The target is a winged helix DNA-binding domain-containing protein from Lachnospiraceae.

Target sequence: MEIHSIPEAFQTKLRLAILSSLLTGKKSFRELKEITSSTDGNLGAQIKKLDELGYVEIEKAFVNNKPQTTCDITAFGREQFKEYVEMLEKLLKPKN

Starting antibody Fv, numbered sequentially along each chain: VH: EVQLVESGGGLVQPGGSLRLSCAASGYDITKPFMNWVRQAPGKGLEWMGWIFALASKSIYADSVKGRFTFSLDTSKSTAYLQMNSLRAEDTAVYYCARGRHSYRTQYWGQGTLVTVSS VL: DIQMTQSPSSLSASVGDRVTITCKASQNIYSSLAWYQQKPGKAPKALIYSADRLQSGVPYRFSGSGSGTDFTLTISSLQPEDFATYYCQQSYSSLPTFGQGTKVEIK

Predicted structure:
Amino acid sequence: MEIHSIPEAFQTKLRLAILSSLLTGKKSFRELKEITSSTDGNLGAQIKKLDELGYVEIEKAFVNNKPQTTCDITAFGREQFKEYVEMLEKLLKPKN
Amino acid sequence: EVQLVESGGGLVQPGGSLRLSCAASGYDITKPFMNWVRQAPGKGLEWMGWIFALASKSIYADSVKGRFTFSLDTSKSTAYLQMNSLRAEDTAVYYCARGRHSYRTQYWGQGTLVTVSS
Amino acid sequence: DIQMTQSPSSLSASVGDRVTITCKASQNIYSSLAWYQQKPGKAPKALIYSADRLQSGVPYRFSGSGSGTDFTLTISSLQPEDFATYYCQQSYSSLPTFGQGTKVEIK
């Protein structure tokens, strides 16, 4: 992964916040909204895009007779996040 | 409706090569992932790897790395598994499998048998 | 690699029994676990994803639970059509792995 070819999934602050928050397990839409301090519309659009790109999974179900959306990072998303972090680490190392 | 149909299986000698096809319909093969899974007779499932066209990326299990190659032909909506340097332990039913995400495999083909025997 | 260990490797049960199959991961995989059913001569069928989410079209007698390293598939009332081999699979890493399988036989 090179700095000039960063995948679309990492190109916004909100997408990075979503992906990083999911590294420790799946989260509800409400939890993600709280963590990212985003609006319902913007958050919904971003998790939908990340799902289309293969980085997250979205589950919509009823829990206690209420609709609940949960989101989880995929193993592809974890792999890509690891590659992104490794790219940033290379940029911090001084050239000899 | 998503359908996956494997083909190209058969009998091959050790050291030989074979190419399997996975014809896809009802979904865009350029979307996220195609998995390859095999099952030796009387044994469990073995994940062999996946290909993701959007990222131009493939991941292979150690058991097949260097011998097997995944590819896609988007114009034919077909994924391919090229198998080289085949061994007796490669004898298995080979499945292509897909879901919305790389390892959650909702849709499976019927499987195609590869027998590696002299 | 993340190793997935199922137990038991096989079991026999009667129609109507509650059946429990366990799956243990060699490291924390959070809830990134799926369950599959495979009948002889057929491709596997997805049952459960994300540890506890029922796949569309799967009967409600199937349920999944657990997180971290210890996971369970439960069939609340075994039916004749549930004769099959069941596999867990971790989807946490870019190298997914299956458990060795659990064969369920109807008495």

None of these binders has been made or tested, so every structure and binding effect is a prediction.

Q: What happens when the starting design takes heavy-chain S102K and light-chain Y49N?

A: The mutant comes out behind in the prediction, so the start remains the current lead. In CDR-H3, Lys102 rests against target Ala75, where serine had no stable partner. However, the shorter Asn49 loses the hydrogen bond and packing that framework Tyr49 made with target Glu59, which may outweigh the gain.

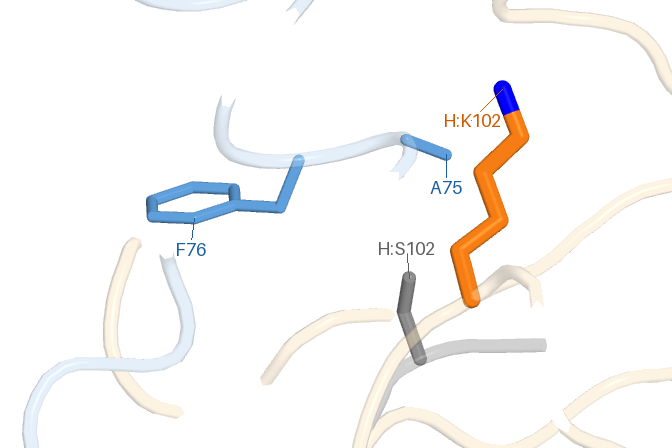
Heavy-chain S102K near target Ala75 and Phe76, with the old side chain gray, the new one orange and target residues blue. Each close-up shows one of several predicted models, with close polar atoms joined by dashes; only those that persist from model to model count as bonds in the text.

Q: How do heavy-chain K57R and light-chain S94N fare?

A: Predicted binding is about the same, and neither change is kept. Arg57 in CDR-H2 forms salt bridges with target Glu79 and Glu83, where lysine reached only Glu83. Asn94 in CDR-L3 adds a hydrogen bond to its packing on target Glu79. These extra polar contacts may do little more than replace water.

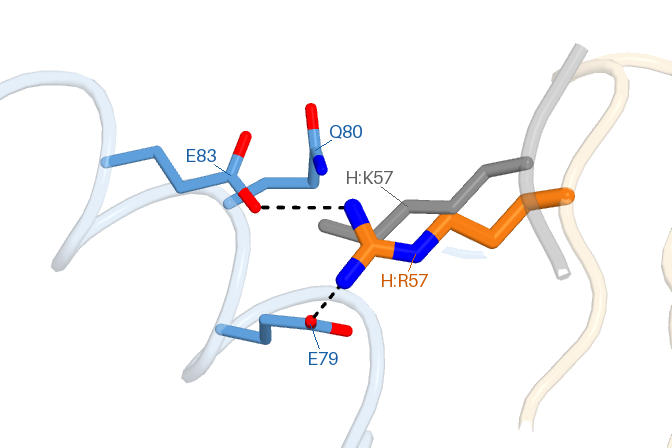
Heavy-chain K57R beside target Glu79, Gln80 and Glu83.

Q: What about heavy-chain S102E with light-chain D52E?

A: The prediction hardly moves, and the current lead stands. Glu52 in CDR-L2 preserves aspartate's salt bridge to target Lys26, while Glu102 only grazes target Thr74 and Ala75. Heavy-chain Tyr103 trades contact with target Ala75 for Glu57.

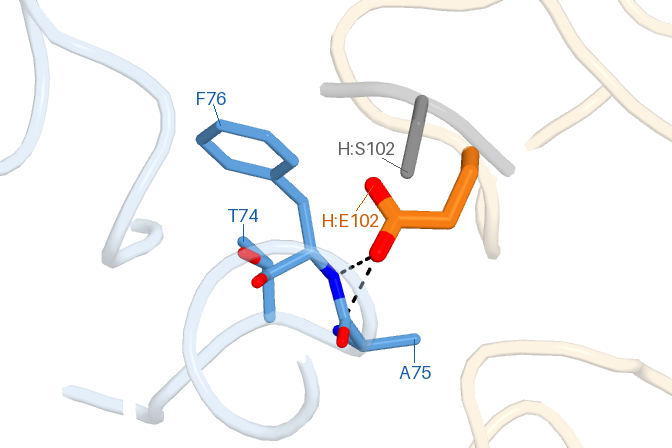
Heavy-chain S102E near target Thr74, Ala75 and Phe76.

Q: What is the effect of light-chain Y30I and S94N?

A: This mutant is a better predicted binder and becomes the current lead. Ile30 in CDR-L1 keeps tyrosine's contact with target Thr24 but not Gly25, and Asn94 lies against target Glu79 as serine did. Heavy-chain Lys57 loses its salt bridge to target Glu83. The contacts do not explain the gain.

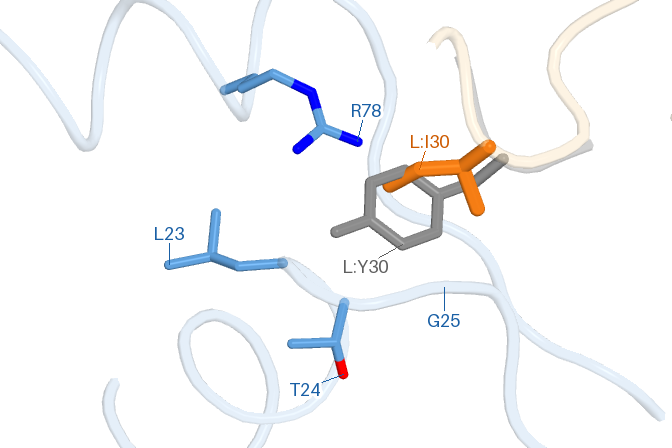
Light-chain Y30I with target Leu23, Thr24, Gly25 and Arg78.

Q: How does the current lead respond to heavy-chain S102I and Y103F plus light-chain Y92N?

A: It falls far behind in the prediction, with no reliable bound arrangement, and the changes are dropped. In the current lead, Ser102 hydrogen-bonds to target Glu57, Tyr103 touches target Ala75, and CDR-L3 Tyr92 lies against target Arg78. The mutant removes both CDR-H3 hydroxyls and the light-chain ring, so the cause cannot be singled out.

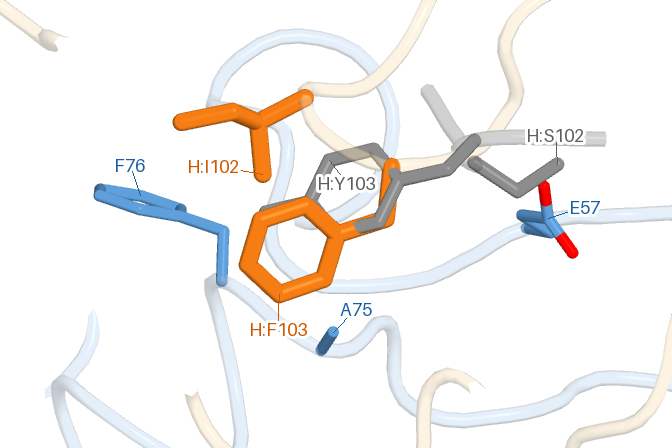
Heavy-chain Y103F and S102I with target Glu57, Ala75 and Phe76.

Q: What do heavy-chain F52L and R100K do?

A: Together they are expected to hurt, and neither is kept. Phe52 in CDR-H2 covers target Gly54 and Phe76, whereas leucine reaches only Phe76. Lys100 in CDR-H3 keeps the positive charge but loses arginine's salt bridge to target Asp51. A flat ring and arginine's longer reach may each matter here.

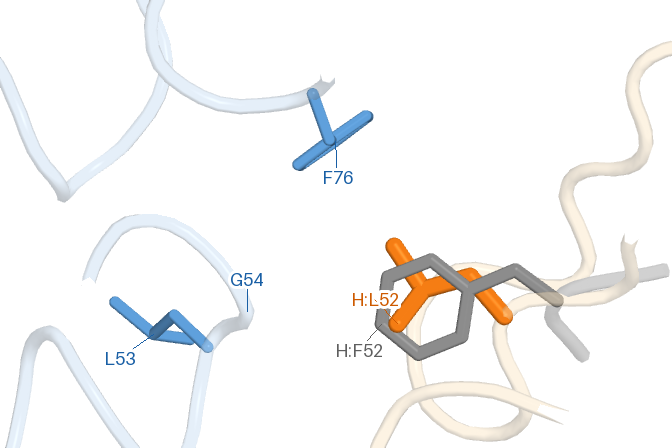
Heavy-chain F52L beside target Leu53, Gly54 and Phe76.

Q: Where do light-chain D52E and Y92R leave the design?

A: The mutant is a much poorer predicted binder and is set aside. No dependable complex emerges to compare with Asp52's salt bridge to target Lys26 or Tyr92's packing on target Arg78. Because D52E appeared earlier in a neutral mutant, suspicion falls on Y92R, which puts a positive charge next to that arginine.

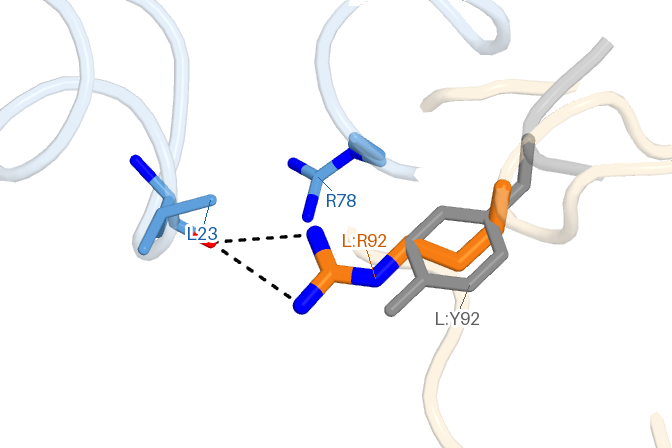
Light-chain Y92R near target Leu23 and Arg78.

Q: What follows from light-chain S50Q and R53H, both in CDR-L2?

A: The pair comes out behind in the prediction and is discarded. Ser50 hydrogen-bonds to target Glu59 and, through the backbone, to Lys26, but glutamine only brushes them. His53 relieves the like-charge pairing with target Lys26 and hydrogen-bonds to it, yet gives up arginine's salt bridge to Glu59. The grip on Glu59 may be worth more than that relief.

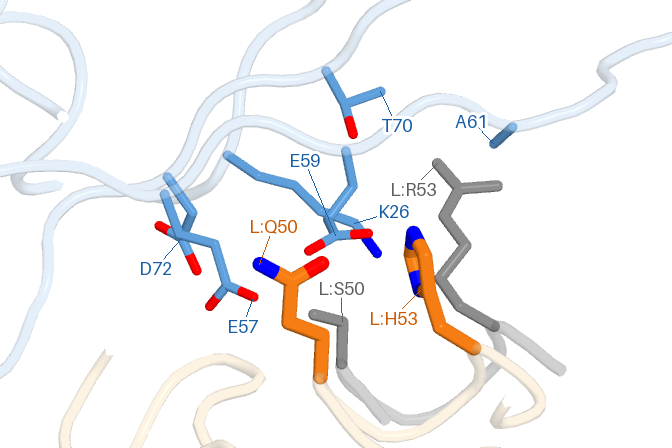
Light-chain R53H and S50Q with target Lys26, Glu57, Glu59, Ala61, Thr70 and Asp72.

Q: How do heavy-chain P32R and S102G compare with the current lead?

A: They come out ahead in the prediction, and this mutant takes over as the current lead. CDR-H1 position 32 has no lasting target contact before or after, and Gly102 gives up serine's hydrogen bonds to target Glu57. Heavy-chain Lys57 regains its salt bridge to target Glu83. The changed residues' contacts offer no explanation, though freer loops or added positive charge near an acidic surface could contribute.

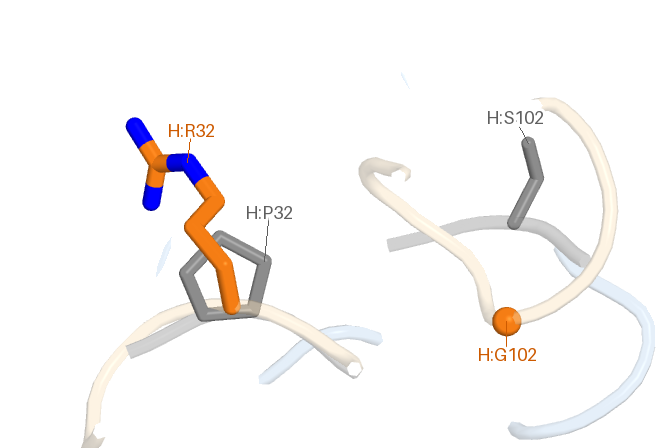
Heavy-chain S102G and P32R, with the old binder overlaid on the new pose and no target residue close enough to draw.

Q: What results from heavy-chain Y103W with light-chain S50V and S91Y?

A: The result is a poorer predicted binder, so the current lead stays. Trp103 touches target Ala75 as tyrosine did, and Tyr91 in CDR-L3 only skims that alanine, like the serine before it. Val50 loses the backbone hydrogen bond to target Lys26. The added bulk apparently finds no new surface to offset that loss.

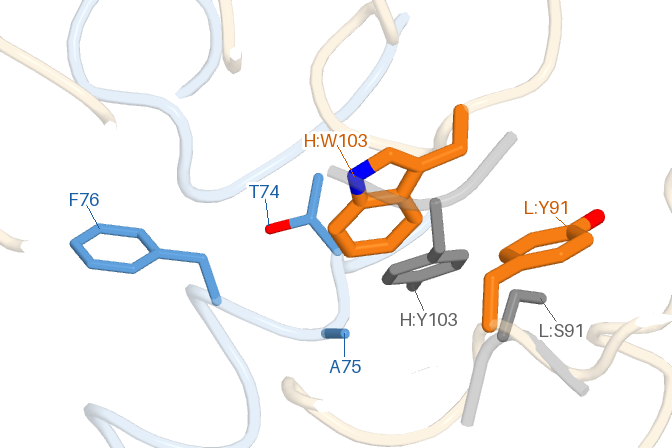
Heavy-chain Y103W and light-chain S91Y near target Thr74, Ala75 and Phe76, with the old binder overlaid on the new pose.

Q: What about three heavy-chain changes, F52M, L54V and H101R?

A: They are expected to hurt badly and are not carried forward. Phe52 sits against target Leu53, Gly54 and Phe76, all of which flexible methionine scarcely reaches. Val54 retains leucine's contact with target Leu53, and Arg101 packs against target Glu57 as histidine did, without forming a salt bridge. Losing the ring at 52 is the most visible cost.

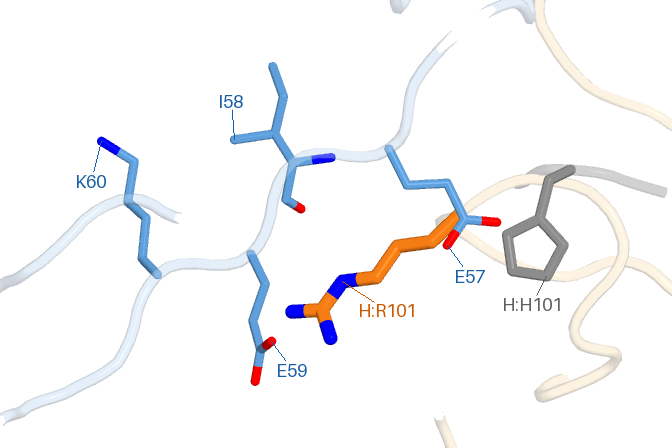
Heavy-chain H101R beside target Glu57, Ile58, Glu59 and Lys60, with the old binder overlaid on the new pose.

Q: How does a mutant with light-chain R53M and Y92K perform?

A: It comes out behind the current lead in the prediction and is dropped. Met53 settles against target Lys26, Ala61 and Thr70, removing the like-charge pairing but also the salt bridge to Glu59. Lys92 only grazes target Ala75 and Arg78, where tyrosine packed against the arginine. Either loss could be responsible.

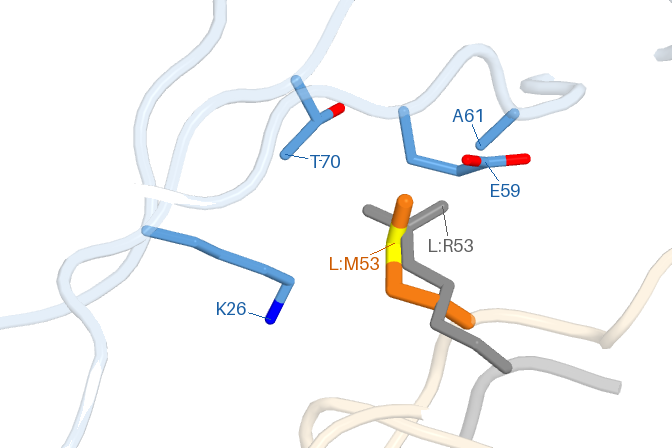
Light-chain R53M with target Lys26, Glu59, Ala61 and Thr70.

Q: What do light-chain S50R and Y92D bring?

A: They make a far poorer predicted binder, and neither is retained. Arg50 gains a salt bridge to target Asp72 but loses the backbone hydrogen bond to Lys26. Asp92 fails to pair with target Arg78 and only brushes Ala75. Light-chain Ile30 and Asp52 also let go of target Thr24 and Lys26. Position 92 seems to need a broad surface more than an opposite charge.

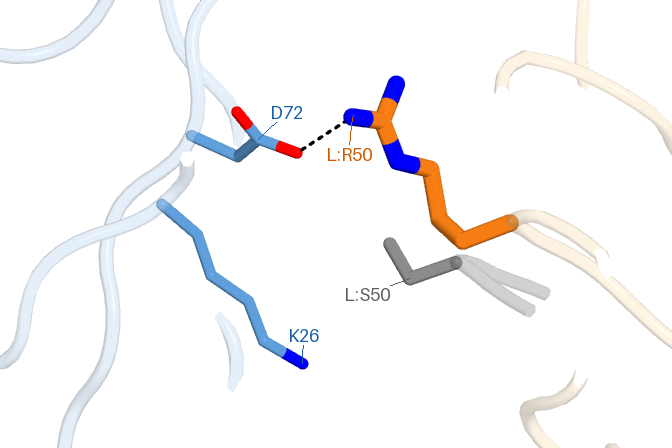
Light-chain S50R near target Lys26 and Asp72.

Q: What is the outcome of heavy-chain F52R with light-chain Y92W?

A: In the prediction this mutant lands far behind, leaving the current lead in place. Arg52 hydrogen-bonds to the backbone of target Leu53 and still touches Phe76, but loses phenylalanine's packing on Leu53 and Gly54. Trp92 keeps the contact with target Arg78 and adds a backbone hydrogen bond to it. The long, charged residue on a largely nonpolar patch is the likelier problem.

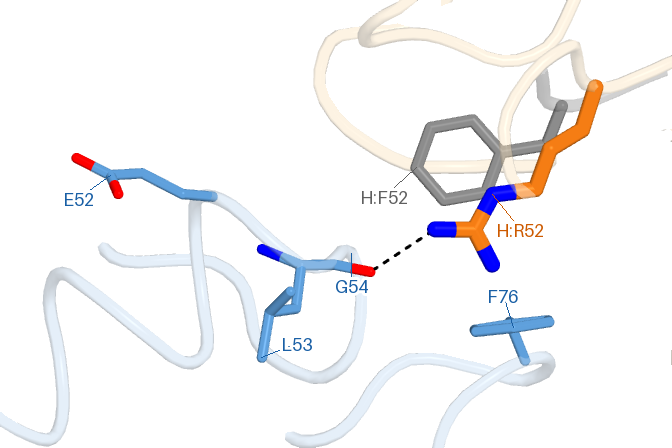
Heavy-chain F52R with target Glu52, Leu53, Gly54 and Phe76.

Q: What happens with heavy-chain F52H and H101N plus light-chain Y92W?

A: The combination is expected to help and becomes the current lead. His52 keeps a ring against target Leu53 and hydrogen-bonds to the backbone of Glu52, though it leaves Gly54 and Phe76. Asn101 drops histidine's contact with target Glu57, while Trp92 again packs on target Arg78 and makes the backbone hydrogen bond.

Heavy-chain Lys31 and Arg32 now form salt bridges with target Glu52 and Asp51, respectively. These may outweigh the contacts lost between heavy-chain Lys57 and target Glu83, light-chain Ile30 and target Thr24, and light-chain Ser50 and target Lys26. No single change can be credited.

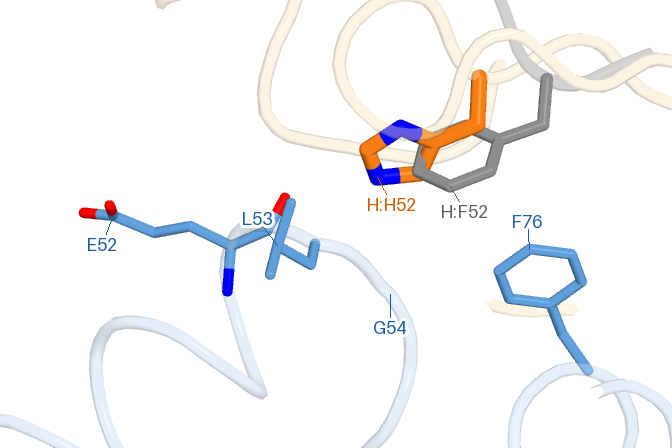
Heavy-chain F52H with target Glu52, Leu53, Gly54 and Phe76.

Q: How do heavy-chain F33L and R100M affect the current lead?

A: The mutant is a much poorer predicted binder and is rejected. Leu33 in CDR-H1 loses phenylalanine's packing on target Gly54 and Phe76, and uncharged Met100 cannot keep arginine's salt bridge, now with target Glu57. Heavy-chain Lys31 and His52 also release target Glu52, and the return of the salt bridge from heavy-chain Lys57 to target Glu83 apparently does not compensate.

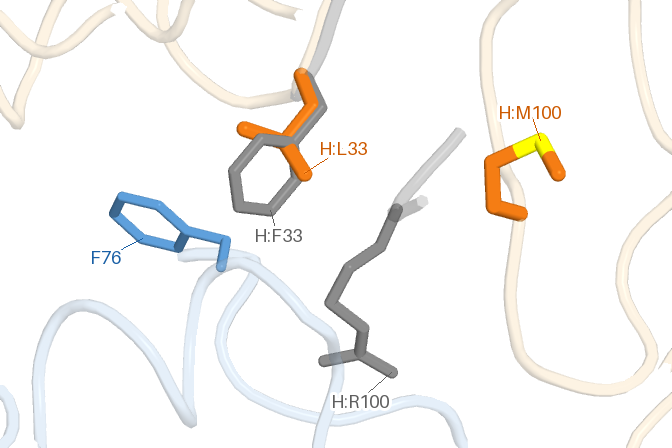
Heavy-chain R100M and F33L near target Phe76, with the old binder overlaid on the new pose.

The best design carries heavy-chain P32R, F52H, H101N and S102G with light-chain Y30I, Y92W and S94N. It is a far better predicted binder than the start, with a confidently modelled interface.

Final sequence: VH: EVQLVESGGGLVQPGGSLRLSCAASGYDITKRFMNWVRQAPGKGLEWMGWIHALASKSIYADSVKGRFTFSLDTSKSTAYLQMNSLRAEDTAVYYCARGRNGYRTQYWGQGTLVTVSS VL: DIQMTQSPSSLSASVGDRVTITCKASQNIISSLAWYQQKPGKAPKALIYSADRLQSGVPYRFSGSGSGTDFTLTISSLQPEDFATYYCQQSWSNLPTFGQGTKVEIK

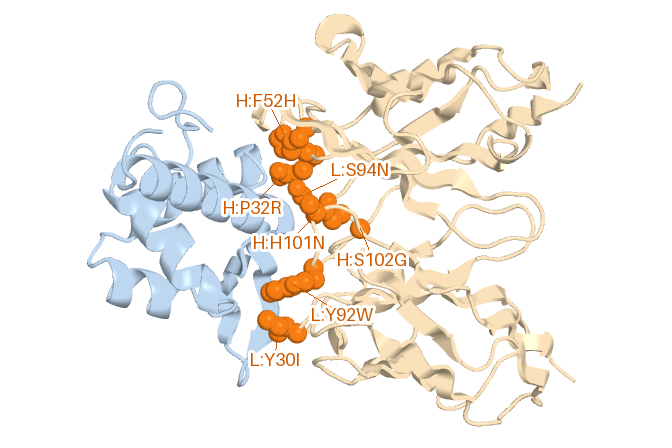
The whole final complex, with the target pale blue, the binder pale orange and side chains that differ from the start as orange spheres.

On this target, the predictions favor rings over the patch formed by Leu53, Gly54 and Phe76. Heavy-chain Phe33 and Trp50 meet Phe76, joined by Ala55 and Lys57, while heavy-chain position 52 does best as histidine or phenylalanine. They also favor positive side chains along the neighboring acidic residues: heavy-chain Lys31 for target Glu52, Arg32 for Asp51, and Arg100 and Arg104 for Glu57. Light-chain Arg53 and Tyr49 hold target Glu59. Target Arg78 suits a large aromatic at light-chain 92, with light-chain Asn94 alongside, touching target Glu79 and hydrogen-bonding to the backbone of Phe76.

The predictions argue against non-aromatic residues at heavy-chain 33 and 52 or light-chain 92, against replacing heavy-chain Arg100 or the partners of target Glu59, and against enlarging light-chain Ser50. Since every mutant combines changes, these preferences are inferences from patterns across mutants.